Fitting a minibinder to the helical face of SdhE

How can a small protein cover a patch of greasy side chains while accommodating the charged ones among them? That is the problem posed by the FAD assembly factor SdhE from Kangiella, approached here with a 68-residue helical minibinder. All structures and binding changes below come from computation, and none has been observed in an experiment.

The target sequence is MTDEQLKKLHWASRRGMLELDVVLIPYLEEEACQFDDAKSAEYATFLEQDDPDLYAWIMGYETPKPEFEGFVIAIKEFINKKIK

The starting binder sequence is MSEREEEIYEMIGEIARAILLLAMPGKSEEEVERMFREALKARSPEGFKSPREFRKAAHEAMEEVLAS

Predicted structure:
């Protein structure tokens, strides 16, 4: 992806909800920044989802929409990898 | 607390602890877990009546720990 696309994703990763900020920003910087153009567009759509939905999916309170399940799984795995 | 509540708490407690550790690299796992458990217990000392009550308390407890 271009530097401009990455800047837009980085801005979209800042949610104003601390629980999401501390997860989504490092996930972008370390893993999602490597996505190809198609996956980057899908990830941008994921980041357009509302904070309550993203939070509920990452916490495991609710099942994510099918199209976003892969991102939620990868983010949860990223969190566990980082703290080990 | 009920068996169902314990199971839900344990699952959510694991991801909540992981998020808090990610945000607070200078604290031990034991310290973060204690901080979260204490903040959570303070909101409902006798347990939670519903998943919604637990979700709200867990969110508030995480915010309290992150603000400390």
């Amino acid at each position: 992806m271009t530097d401009e696309q990455l800047k837009k994703l980085h801005w979209a990763s800042r949610r104003g909800m601390l629980e999401l900020d501390v997860v989504l920003i490092p996930y972008l910087e370390e893993e999602a920044c490597q996505f190809d153009d198609a996956k980057s567009a899908e990830y941008a759509t994921f980041l357009e989802q509302d904070d309550p939905d993203l939070y509920a999916w990452i916490m495991g309170y609710e099942t994510p929409k099918p199209e976003f399940e892969g991102f939620v799984i990868a983010i949860k795995e990223f969190i566990n990898k980082k703290i080990k | 607390m009920s068996e169902r509540e314990e199971e839900i708490y344990e699952m959510i407690g694991e991801i909540a602890r992981a998020i808090l550790l990610l945000a607070m690299p200078g604290k031990s796992e034991e310290e973060v877990e204690r901080m979260f458990r204490e903040a959570l217990k303070a909101r409902s000392p006798e347990g939670f009546k519903s998943p919604r009550e637990f979700r709200k308390a867990a969110h508030e407890a995480m915010e309290e720990v992150l603000a400390s």

The binder meets the target through helices 1 and 3. Each mutant is made from the best design so far, called the template, and is compared with it. Changes always refer to binder residues.

Binder M62, on helix 3, rests against target E19 and M59. Following M62W, how does the binder compare with the template? It is predicted to bind far worse, and no reliable bound structure emerges. A rigid double ring probably cannot fit where the slender, flexible methionine lies.

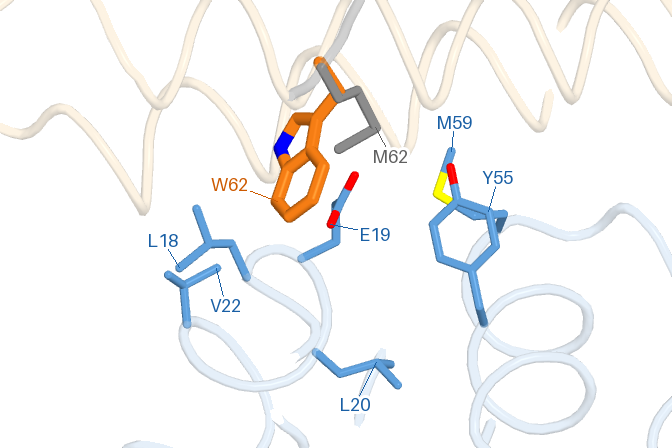
M62W laid onto the template's pose near target E19, Y55 and M59, with the old side chain gray, the new one orange and target residues blue. Throughout, dashed lines are the polar contacts of just the one model drawn; the text counts only contacts that most of the models share.

Binder L22, on helix 1, touches target V23 and K82, while binder E63, on helix 3, lies against the like-charged target E19. Is L22Y+E63D a poorer binder than the template? Yes, a far poorer one by prediction, with its placement left uncertain. Tyrosine may suit the leucine's spot badly, and aspartate keeps the negative charge while favoring a helix less. Either could be responsible.

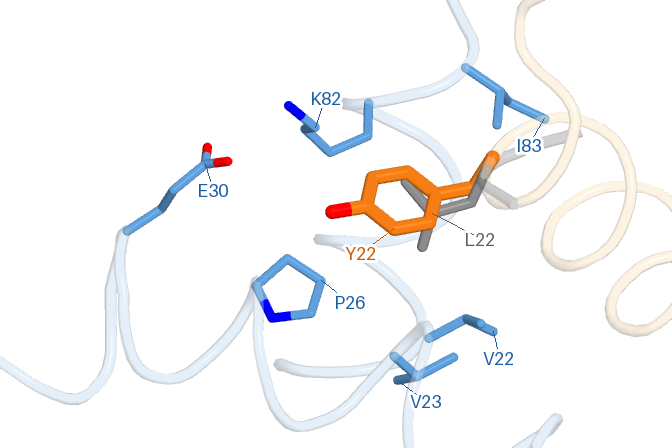
L22Y laid onto the template's pose, with target V22, V23, K82 and I83.

On helix 1, binder I15 contacts target M59 and I79, and binder L22 contacts target V23 and K82. Is I15T+L22R an improvement or a regression? A large predicted regression, with no dependable model of the complex. Both changes put polar groups where hydrocarbon was, and the arginine brings positive charge near target K82, but their effects cannot be separated.

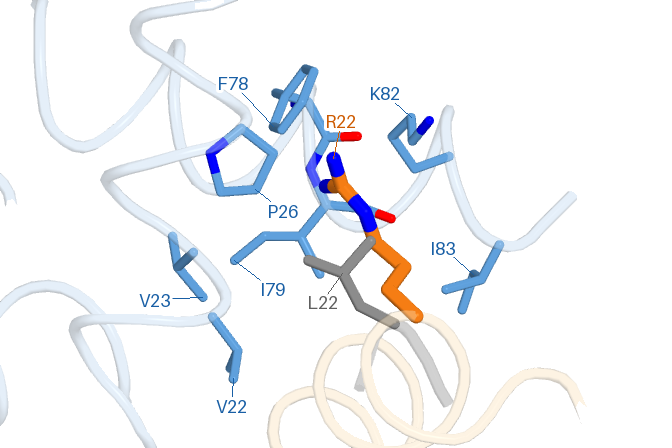
L22R laid onto the template's pose, with target V23, I79 and K82.

Now take binder I15 alone, beside target M59 and I79. How would you describe the impact of I15L on binding? Negative, according to the prediction, and the binder's position becomes doubtful. Leucine matches isoleucine in size and greasiness but branches farther from the backbone, so shape seems to matter here.

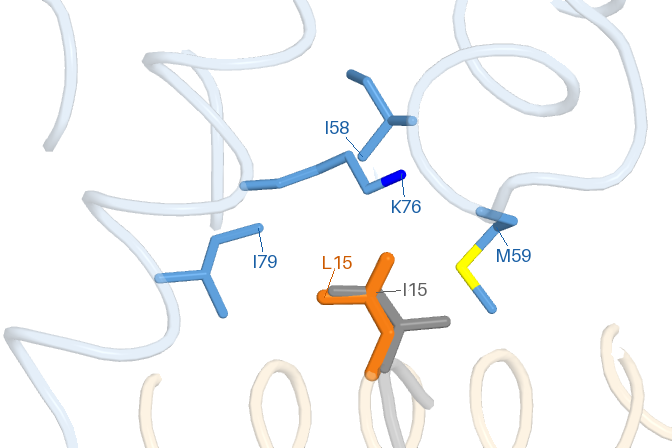
I15L with target I58, M59, K76 and I79.

Binder A18, on helix 1, only grazes target I79, N80 and I83, and binder R37, on helix 2, has no lasting target contact. Would swapping in A18L+R37E be an upgrade? No, the prediction is a steep downgrade, without a trustworthy bound arrangement. Leucine may overfill a narrow gap, or the charge reversal may disturb the binder's own fold.

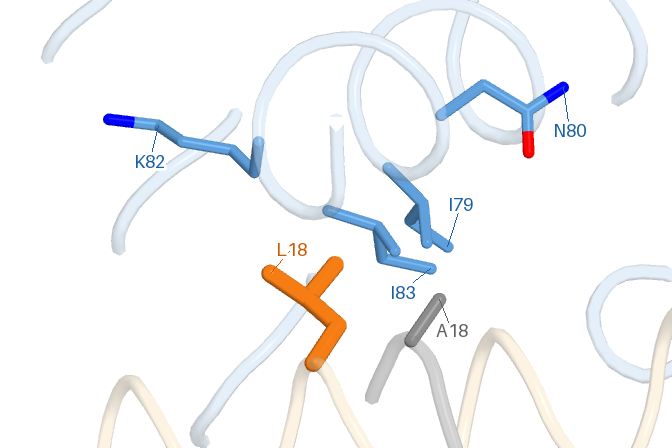
A18L with target I79, N80, K82 and I83.

On helix 3, binder H59 hydrogen bonds to target E19, and binder L66 leans on target L18 and E19. Is H59F+L66E bad news for binding? Yes, very bad news in the model, which cannot settle on a complex. Phenylalanine cannot make the hydrogen bond, and glutamate sets another negative charge beside target E19. Both are plausible costs, though neither is tested alone.

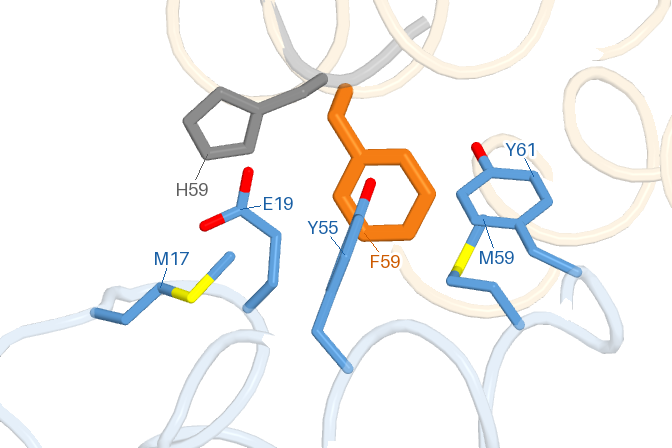
H59F laid onto the template's pose, with target M17, E19 and Y55.

Binder L21, on helix 1, lies against I83, next to the end of the target chain. After L21A, how does the binder compare with the template? It is expected to bind comparably. The alanine just brushes target I83, which suggests that the leucine's greasy contact contributes little. The template keeps its leucine.

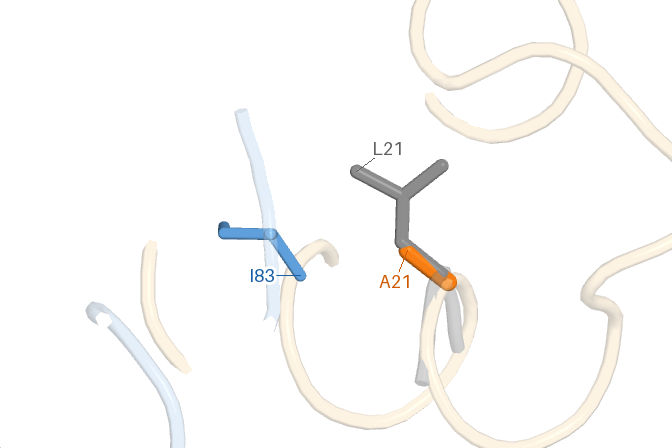
L21A beside target I83.

Return to binder I15 and its contacts with target M59 and I79. Is I15M a poorer binder than the template? No, it is predicted to be a better one. Methionine retains those contacts and also reaches target K76. Its unbranched, flexible chain probably follows a surface that isoleucine and leucine fit less well. This mutant becomes the template.

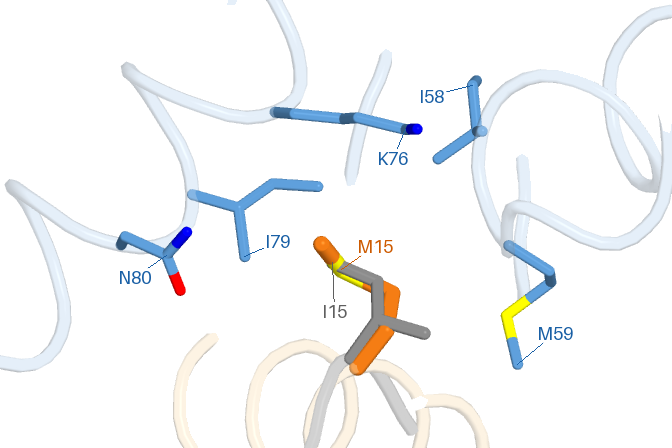
I15M with target I58, M59, K76 and I79.

Binder M62 still sits against target E19 and M59. Is M62Y an improvement or a regression? A severe regression in computed binding, with no credible placement on the target. Tyrosine fares as tryptophan does, which strengthens the inference that this position lacks room for an aromatic ring.

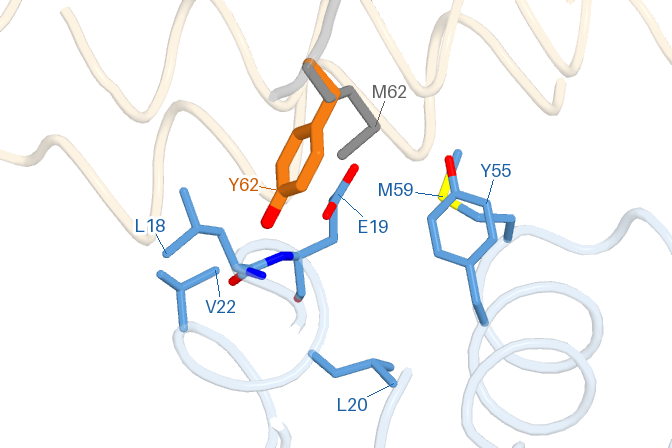
M62Y laid onto the template's pose, with target E19, Y55 and M59.

Consider again binder L22, against target V23 and K82, and binder E63, against target E19. What is the impact of L22Q+E63D? Strongly negative, the prediction says, and the bound structure is unresolved. Every mutant that makes binder position 22 more polar fares badly, consistent with a need for hydrocarbon there. Each carries a second change, however, and E63D appears in two of them.

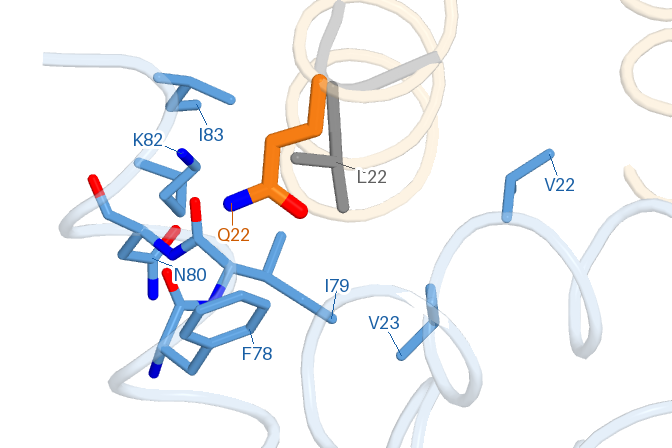
L22Q laid onto the template's pose, with target V23, I79 and K82.

Binder R55, on helix 3, rests on Y61 in a target loop. Suppose R55H is swapped in: is that an upgrade? No, a predicted downgrade. Histidine still touches target Y61, and binder E63 even gains a hydrogen bond to the backbone of target L18, so the contacts do not explain the loss. A short polar ring may simply cover this spot poorly.

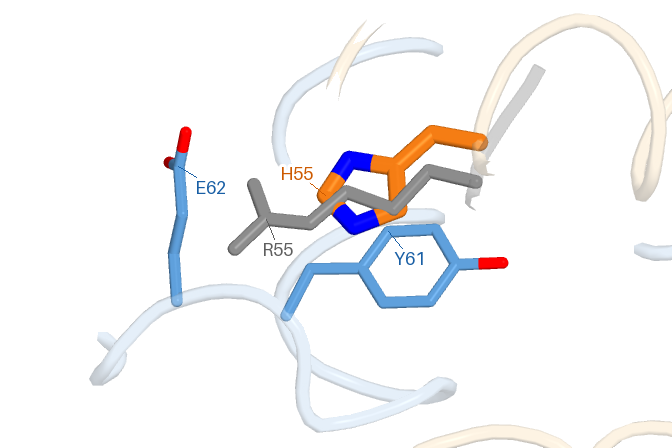
R55H with target Y61 and E62.

Binder I19, on helix 1, contacts target V23 and I79, and binder L66, on helix 3, contacts target L18 and E19. Is I19M+L66I bad news for binding? Yes, it is expected to bind worse. The methionine keeps target V23 but trades I79 for I58 and M59, while the isoleucine keeps only target L18. Binder M62 also loses touch with target M59. The pair seems to rearrange a good fit despite preserving its greasiness, and neither change can be singled out.

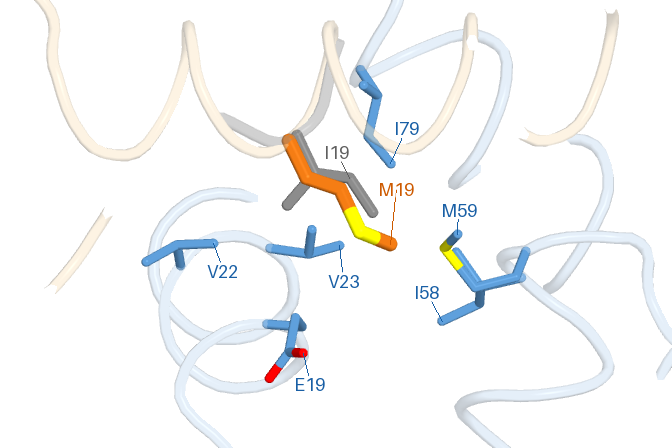
I19M with target V23, I58, M59 and I79.

Binder L21 remains in contact with target I83. Following L21R, how does the binder compare with the template? It is predicted to bind far better. Arginine still lies against target I83 and adds a hydrogen bond to its backbone. Since alanine does about as well as leucine here, the gain probably comes from this polar link, delivered by a long side chain. L21R joins I15M in the template.

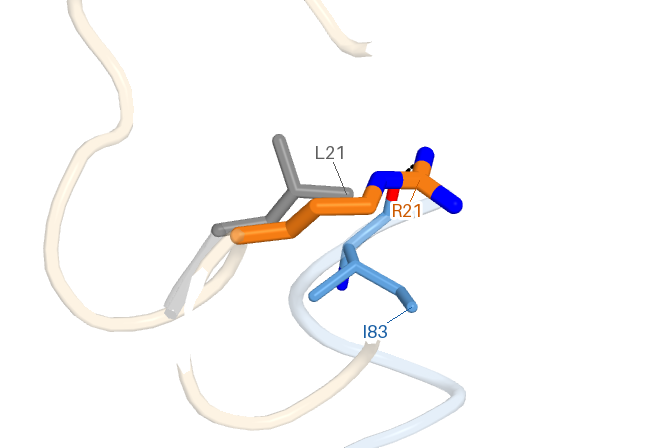
L21R beside target I83.

Binder M11, on helix 1, makes no consistent contact with the target. Is M11E a poorer binder than the template? No, an equivalent one by prediction. The glutamate finds no steady partner either, so the position probably sits far enough from the target to tolerate a charge. The change is not carried forward.

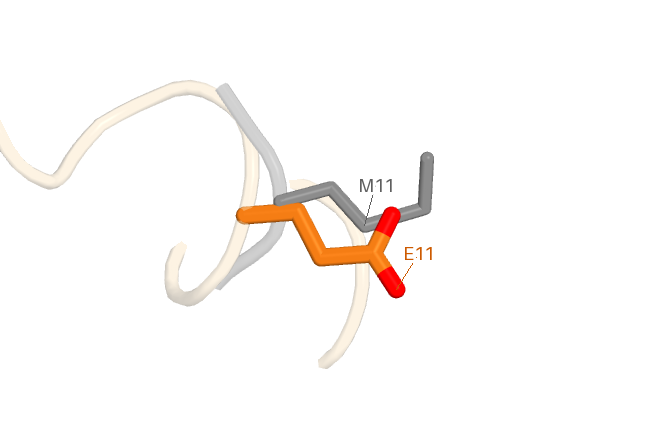
M11E, with no target residue near enough to be drawn.

Binder A23, on helix 1, nestles against target V22. Is A23G an improvement or a regression? A large predicted regression, and the complex can no longer be modelled with confidence. Glycine removes the methyl group that meets the valine and also makes the helix more flexible. Both effects may contribute.

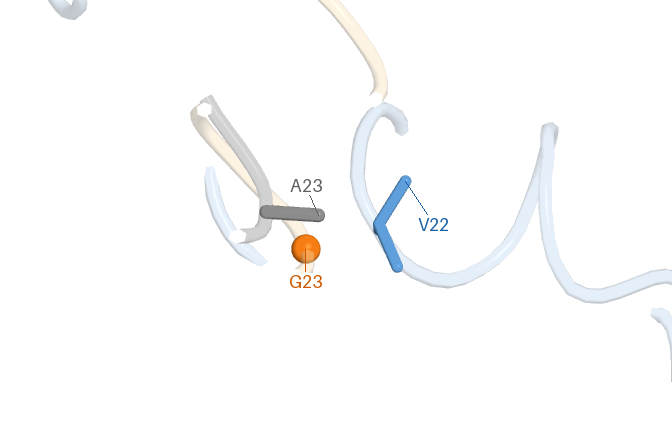
A23G beside target V22.

On helix 3, binder R55 touches target Y61, and binder A67 only skims target L18. How would you describe the impact of R55L+A67L? Positive, according to the prediction. Binder L55 contacts target Y55, A56, M59 and Y61, with a backbone hydrogen bond to target Y55, and binder L67 settles against target L18. Binder I12 gains contact with target M59, and binder P51 and R52 with target Y61. Broader hydrophobic coverage is the likely reason, though the credit cannot be divided between the leucines. Both enter the template.

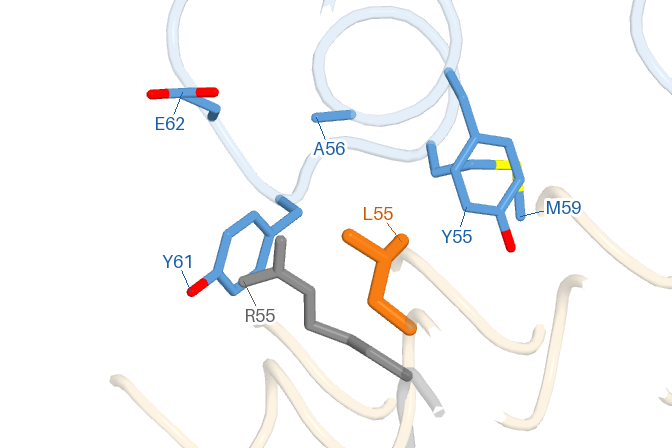
R55L with target Y55, A56, M59 and Y61.

Binder L55 now lies among target Y55, A56, M59 and Y61. Would swapping in L55A be an upgrade? No, a downgrade in computed binding. Alanine keeps the backbone hydrogen bond to target Y55 but nestles against target Y61 alone. Binder I12, P51 and R52 lose their recently gained contacts, although binder M11 now touches target G60 and binder R52 forms a salt bridge with target E62. The leucine side chain appears to matter in its own right, probably by filling this hydrophobic patch, and it stays.

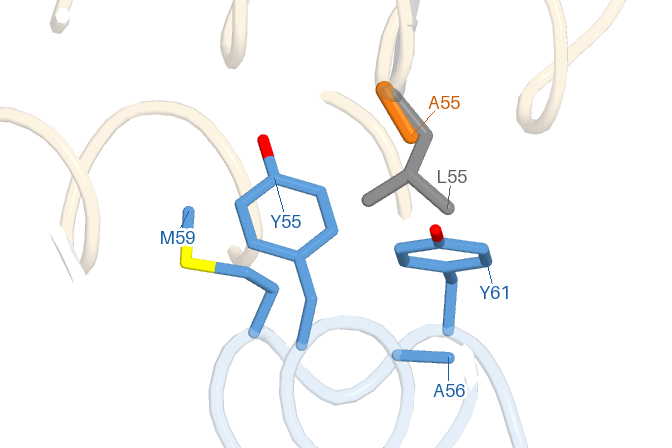
L55A with target Y55, A56, M59 and Y61.

The best design overall is I15M+L21R+R55L+A67L, which has a confidently modelled interface and is predicted to bind far better than the start.

Its sequence is MSEREEEIYEMIGEMARAILRLAMPGKSEEEVERMFREALKARSPEGFKSPREFLKAAHEAMEEVLLS

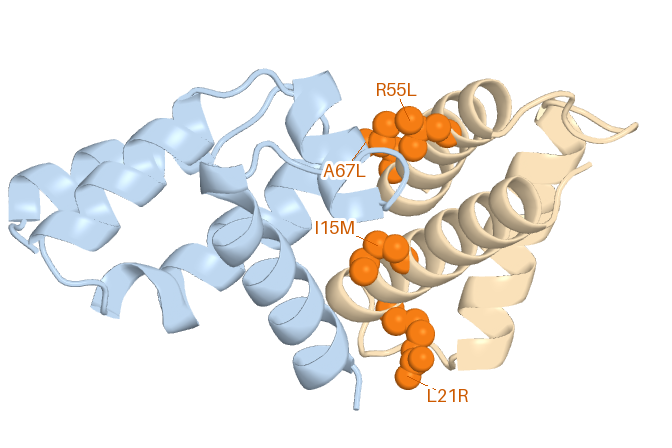
The final complex, with the target pale blue, the binder pale orange and the side chains that differ from the start as orange spheres.

What does this target want from a binder? On helix 1, the predictions favor flexible methionine at position 15, reaching target I58, M59, K76 and I79, and arginine at 21, hydrogen bonding to the backbone of target I83. They also favor keeping alanine at 23 against target V22. Binder I19 and L22 cover target V23, and binder A18 stays small, though the evidence for these comes only from paired changes.

On helix 3, the predictions favor leucine at 55 against target Y55, A56, M59 and Y61, and slender methionine at 62. With less certainty, they support histidine at 59 as a hydrogen bond partner for target E19, the retained glutamate at 63, and leucines at 66 and 67 over target L18. They argue against aromatic rings at binder position 62, glycine at 23, leucine at 15 and histidine or alanine at 55, and more tentatively against polar groups at 22 or an added acid near target E19. Overall, they favor hydrophobic side chains chosen for their shape, with polar groups placed where the target offers a partner.